The starting design is an 80-residue minibinder against a bacterial peptidyl-prolyl cis-trans isomerase, and it rests on the enzyme mainly through four strands and the adjoining loops. Every structure and binding outcome described here comes from computation, not from experiment.

Target sequence: MPIVTTPSGLQIEDIIAGSGPVACSGQHVIVHYTGWLADGTKFDSSVDRNEPFRFPLDGKHVIAGWEEGVPGMCVGGIRRLIIPADLAYGARGAGSLIPPHAKITFEIELLDIA

Starting design: SPVEQLMRITRRIIRESKDADDRRTARLILSKAENGQAVIIQAGKNSVTVRIYNPEGEPVTYLVRFFGGRWSILLLLFPQ

The two are predicted to dock like this:
């Protein structure tokens, strides 16, 4: 499926189009996700924990790549986000897991809108 | 309670983690939780999402989770 690059440099690939309600900014959403570094190393996964992740799309809880990339998903959809560092953890990185200037990839399944 | 869970997990990270950044962050989170200054966003069997405020009064959100066979901490968001 085609990858779309937004003006911010976020790359979005819809793996499965959902058929349910559409996520919008300001809503609480429930997702499964897995995140990888550019070299394919997995750094986190809610699927591995068997615990869906719930958060508000309010600009205050997740990285900017998610804030831009999750709205517009339909429930039941799976979207891949290829996120430049400026929309993720930037020059700082995140602890020992995410190096400075890292481009990261997430696959996100929208499970529900709360 | 989710706050009690968070405190148990952070104490475990402080005691057992080989990652100095995780130990430092766990000490900060534990201090905030002990003082009633940690807001639990979500808690499950294998994770706690917590918001605390840095000394400048800005919110920082952490995911404290079981990953790769151990408890560790991932920064989800800090102020831009």
């Amino acid at each position: 499926m085609p990858i779309v690059t937004t003006p911010s440099g976020l790359q979005i690939e819809d793996i499965i189009a959902g058929s349910g309600p559409v996520a919008c900014s300001g809503q609480h959403v429930i997702v499964h996700y897995t995140g990888w570094l550019a070299d394919g190393t997995k750094f986190d996964s809610s699927v591995d924990r068997n615990e869906p992740f719930r958060f508000p799309l309010d600009g205050k809880h997740v990285i900017a790549g998610w804030e831009e990339g999750v709205p517009g998903m339909c429930v039941g959809g799976i979207r891949r986000l290829i996120i430049p560092a400026d929309l993720a953890y930037g020059a700082r990185g995140a602890g020992s897991l995410i190096p400075p200037h890292a481009k990261i990839t997430f696959e996100i399944e929208l499970l529900d809108i709360a | 309670s989710p706050v009690e869970q968070l405190m148990r997990i952070t104490r475990r990270i402080i005691r057992e983690s080989k990652d100095a950044d995780d130990r430092r962050t766990a000490r900060l989170i534990l201090s905030k939780a002990e003082n009633g200054q940690a807001v639990i966003i979500q808690a499950g069997k294998n994770s706690v999402t917590v918001r605390i405020y840095n000394p400048e009064g800005e919110p920082v959100t952490y995911l404290v989770r079981f990953f790769g066979g151990r408890w560790s901490i991932l920064l989800l968001l800090f102020p831009q």

The binder's fourth strand, from Leu74 to Leu77, touches target Asp44, Phe53, Tyr89 and the loop around His61, and the following Phe78 lies against target Arg92. Binder Arg65 and Phe67 meet the target around Phe43 and Asp44, while binder residues 45 to 47 hydrogen-bond to target Glu51. This design is the first reference, and each variant is built on and compared with the reference of the moment.

With Phe78Arg, in the loop after the fourth strand, the binder is predicted to bind far more tightly. Arginine keeps the contact with target Arg92 and adds a hydrogen bond to the backbone of target Gly93, which seems to outweigh the closeness of like charges. This variant becomes the reference.

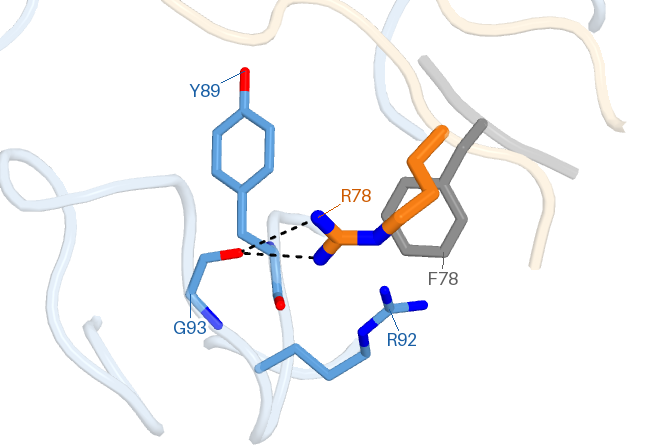
Phe78Arg beside target Tyr89, Arg92 and Gly93, with the old side chain in gray, the new one in orange and target residues in blue. Dashes in these pictures mark polar contacts in a single prediction; the text follows the consensus of the predictions, so the two can differ.

The Arg78Asp variant is predicted to bind far more weakly. Aspartate forms a salt bridge with target Arg92 but gives up the bond to Gly93, and binder Leu76 and Leu77 lose contacts with target Tyr89 and Val62, respectively. Matching the charge apparently cannot make up for this.

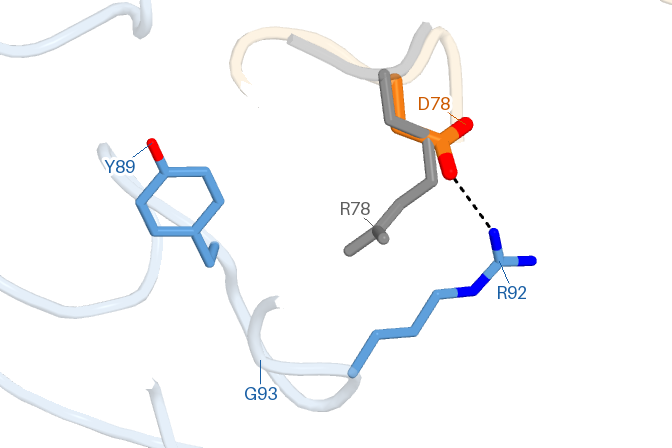
Arg78Asp with target Tyr89, Arg92 and Gly93.

Combining Leu75Pro, in the fourth strand, with Arg78Asn also gives much weaker predicted binding. Proline retains leucine's contacts with target Tyr89 and Ala94, while asparagine exchanges target Arg92 and Gly93 for Tyr89 and the Ala88 backbone. Binder Leu77 also comes away from target His61 and Val62. This variant alone cannot divide the cost between the mutations.

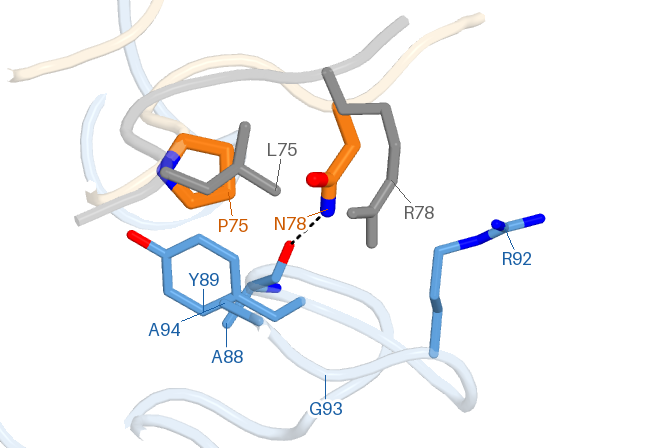
Leu75Pro and Arg78Asn among target Ala88, Tyr89, Arg92, Gly93 and Ala94.

Leu77Tyr, on the same strand, is predicted to tighten binding. Tyrosine lies against target Lys60, His61 and Val62 as leucine does, and its broad ring may cover that loop better. Binder Leu76 trades its backbone hydrogen bond to target Tyr89 for one to Ile63, and binder Arg51 gains a hydrogen bond to target His61. Tyr77 joins Arg78 in the reference.

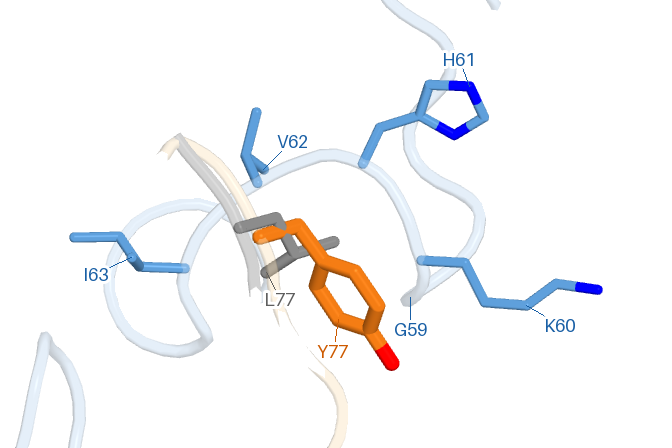
Leu77Tyr against the target loop from Gly59 to Ile63.

A variant carrying Asp19Leu and Tyr77Glu is predicted to bind far more weakly. In the reference, the binder's loop residue Asp19 hydrogen-bonds to target Ser96, and Tyr77 covers the target's His61 loop. A leucine side chain cannot make that bond, and glutamate replaces a ring with a charge, but the model finds no reliable placement for this binder, so its contacts are unknown.

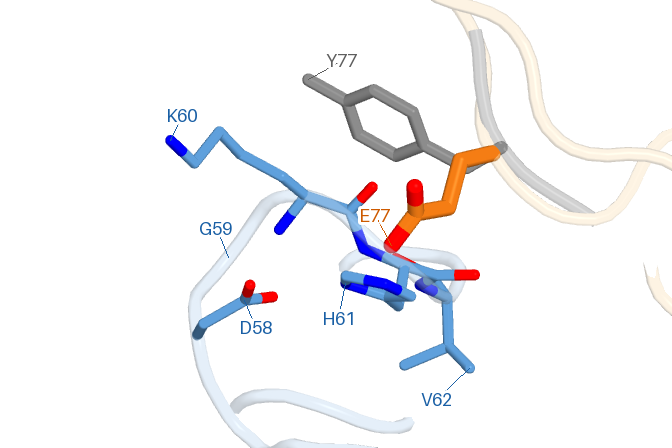
Tyr77Glu, with the variant overlaid on the reference pose, beside target Asp58 to Val62.

Arg78Lys weakens predicted binding sharply. The reference arginine rests on target Arg92 and hydrogen-bonds to the backbone of both Tyr89 and Gly93, whereas lysine keeps only the unfavorable proximity to Arg92. This suggests that the flat guanidinium group, with its spread of hydrogen-bond donors, matters more than positive charge.

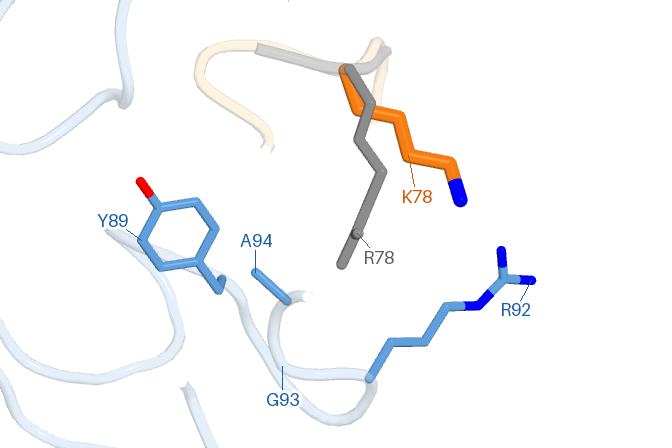
Arg78Lys near target Tyr89, Arg92, Gly93 and Ala94.

On its own, Arg78Asn yields a binder expected to bind far more weakly. The short amide only grazes target Arg92 and makes none of arginine's backbone bonds, probably for lack of reach. The bond between binder Leu76 and target Ile63 disappears too.

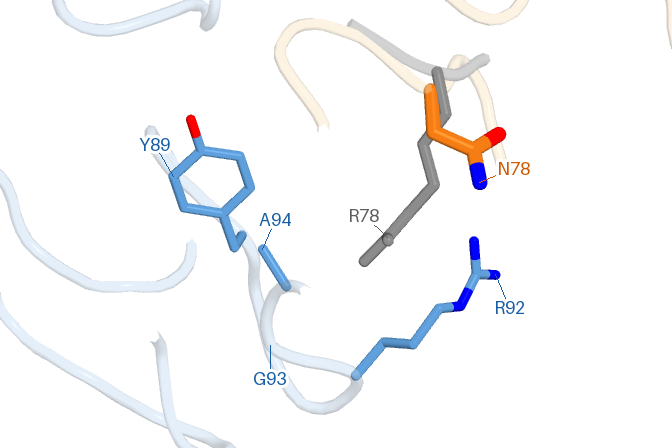
Arg78Asn near target Tyr89, Arg92, Gly93 and Ala94.

In the third strand, Arg65Val causes a large drop in predicted binding. Arg65 hydrogen-bonds to the backbone of target Phe43, forms a salt bridge with Asp44 and leans on Arg49 despite their shared charge. Valine can supply neither polar interaction, a plausible cause, although the modelled complex is too uncertain to show what it does instead.

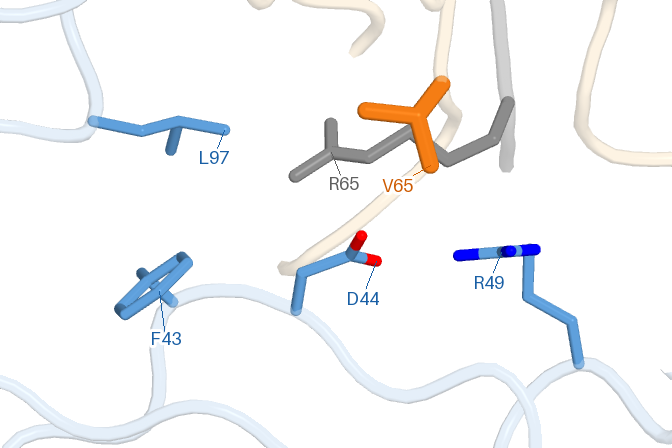
Arg65Val with target Phe43, Asp44, Arg49 and Leu97.

When Asp19Tyr comes together with Tyr77Asn, the binder is predicted to bind much more weakly. It lacks both the carboxylate that bonds to target Ser96 and the ring that lies along target Lys60 to Val62. No dependable binding arrangement emerges, and either mutation, or both, could be responsible.

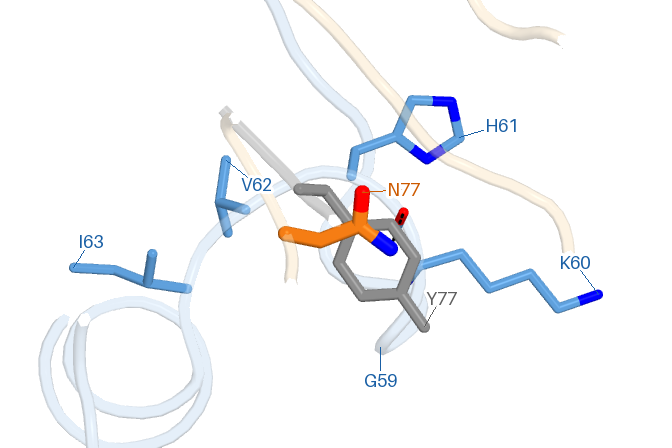
Tyr77Asn beside target Gly59 to Ile63.

Gln42Glu, in the first strand, leaves predicted binding about the same. Glutamine hydrogen-bonds to the backbone of target Pro52 and Arg54, while glutamate merely brushes Arg54. A new bond from binder Asn46 to the backbone of target Arg49 may compensate. The reference keeps Gln42.

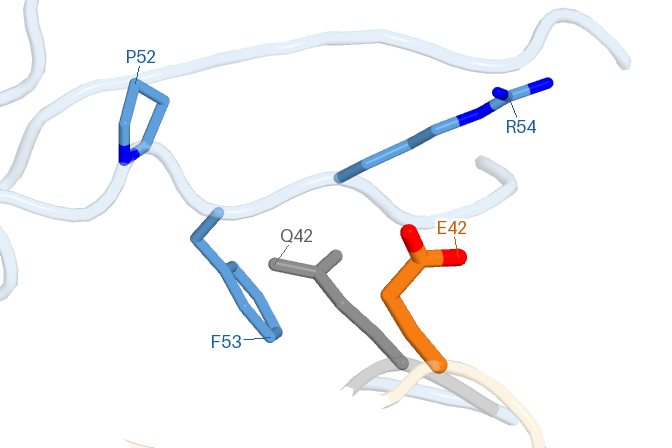
Gln42Glu next to target Pro52, Phe53 and Arg54.

The Arg65Lys variant is predicted to bind more weakly, though the penalty is smaller than with valine. Lysine preserves the bond to target Phe43, the salt bridge with Asp44 and contact with Arg49. That may limit the damage, but the contacts do not explain the remaining loss.

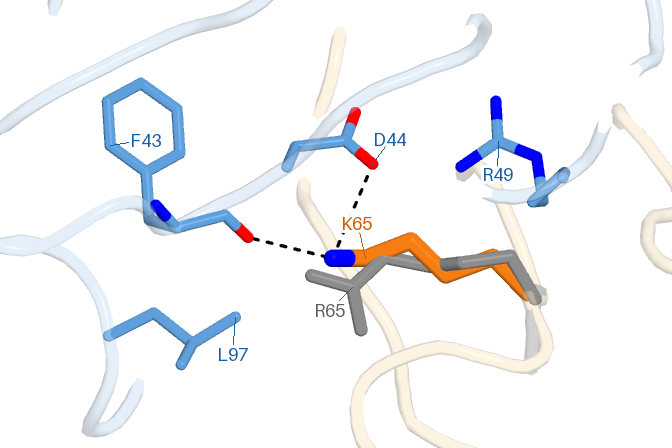
Arg65Lys with target Phe43, Asp44, Arg49 and Leu97.

Tighter binding is predicted for Thr61Val, in the third strand. Threonine hardly reaches target Lys60 and His61, whereas valine, with a methyl in place of the hydroxyl, settles against His61. A nonpolar surface may suit that ring better. Elsewhere, binder Leu74 gains contact with target Leu97, while binder Arg51 loses its bond to target Lys60 and its packing against His61. Val61 is carried into the reference.

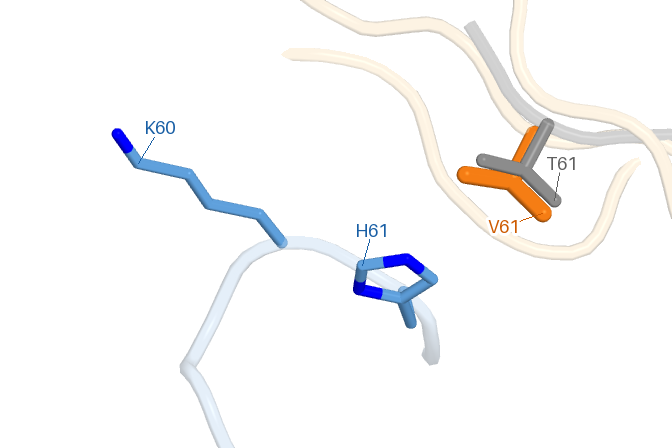
Binder mutation Thr61Val facing target Lys60 and His61.

Asp21Asn, in the second helix, makes no appreciable difference to predicted binding. Both side chains touch target Gly95, and asparagine adds a hydrogen bond to Ser96, perhaps worth little more than the bond to water it would replace. Asp21 stays.

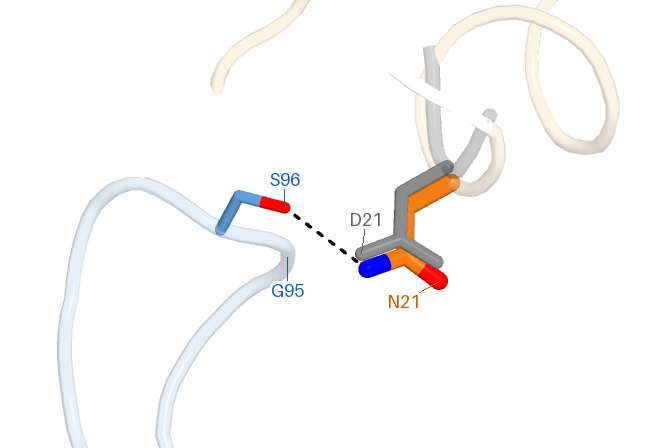
Asp21Asn beside target Gly95 and Ser96.

With Arg78Glu, the binder is predicted to bind more weakly. Glutamate pairs with the charge of target Arg92 but loses the backbone bonds to Tyr89 and Gly93, and binder Leu74 and Leu75 slip off target Leu97 and Ala94, respectively. As with aspartate, the salt bridge appears to be a poor exchange.

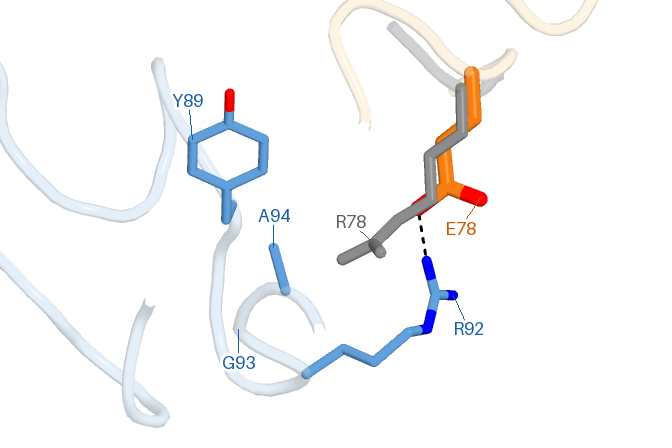
Arg78Glu near target Tyr89, Arg92, Gly93 and Ala94.

Arg65Val, now made on the reference containing Val61, is again predicted to weaken binding greatly. Once more the binder cannot be placed with confidence, consistent with a dependence on polar contacts to target Phe43 and Asp44.

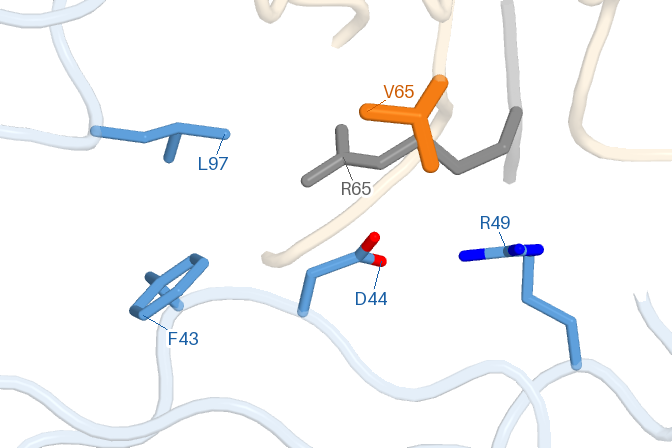
Arg65Val among target Phe43, Asp44, Arg49 and Leu97.

Far weaker binding is also predicted for Arg65Tyr. Tyrosine still bonds to the backbone of target Phe43 and lies against Asp44, Arg49 and Leu97, but the salt bridge is gone, and binder Phe67 shifts from target Phe43 and Asp44 to Asp48. Bulk and a hydrogen bond seem insufficient without the positive charge.

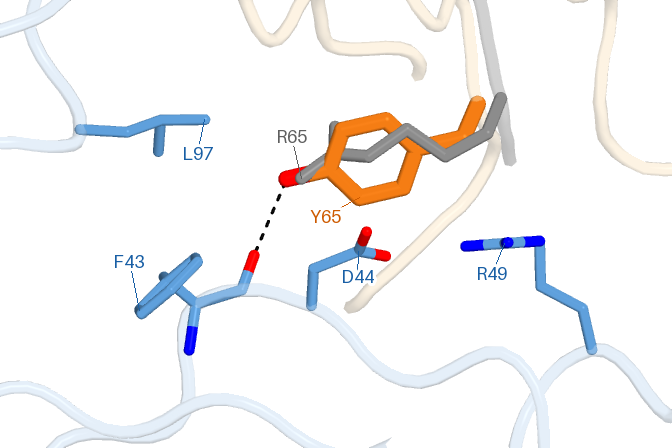
Arg65Tyr among target Phe43, Asp44, Arg49 and Leu97.

The variant pairing Ile41Leu, in the first strand, with Asn46Lys, in the following loop, is predicted to bind more tightly. Leucine touches target His61 as isoleucine does, and lysine keeps asparagine's contact with target Arg49 and its backbone bond to Glu51. Binder Val61 loses its contact with target His61. These contacts do not account for the gain, and neither mutation can be credited alone. Both are kept.

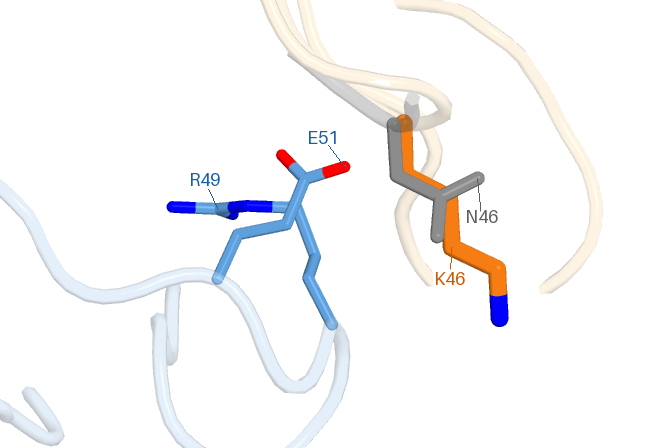
Asn46Lys beside target Arg49 and Glu51.

The best design overall carries Ile41Leu, Asn46Lys, Thr61Val, Leu77Tyr and Phe78Arg. Its interface is modelled with confidence, and it is predicted to bind far more tightly than the starting design.

Final design: SPVEQLMRITRRIIRESKDADDRRTARLILSKAENGQAVILQAGKKSVTVRIYNPEGEPVVYLVRFFGGRWSILLLYRPQ

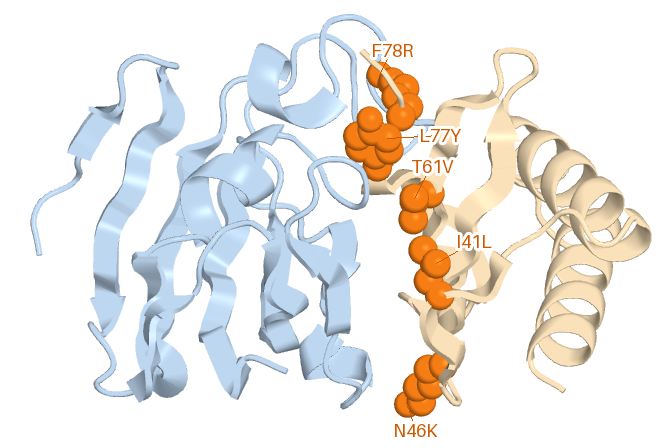
The whole final complex, with the target in pale blue, the binder in pale orange and side chains that differ from the start as orange spheres.

Against this target, the predictions favor arginine at binder positions 65 and 78 above all. Arg65 joins the target's Phe43 backbone and Asp44 carboxylate; lysine is a weaker substitute, and valine or tyrosine costs much more. Arg78 reaches the backbone of target Tyr89 and Gly93, and is preferred to phenylalanine, lysine, asparagine and both acids, even though it sits beside target Arg92.

Around the target's His61 loop, the predictions favor tyrosine over leucine at binder position 77 and valine over threonine at 61. Leu41 and Lys46 are supported only as a pair, while positions 21 and 42 tolerate the swaps between acid and amide. Binder Phe67, Leu74 to Leu76 and the bonds from residues 45 to 47 to target Glu51 complete most of the interface, though their separate contributions are untested. The predictions argue against shortening either key arginine, replacing Asp19 and Tyr77 together, or giving up hydrogen bonds to the target's backbone for a salt bridge with Arg92.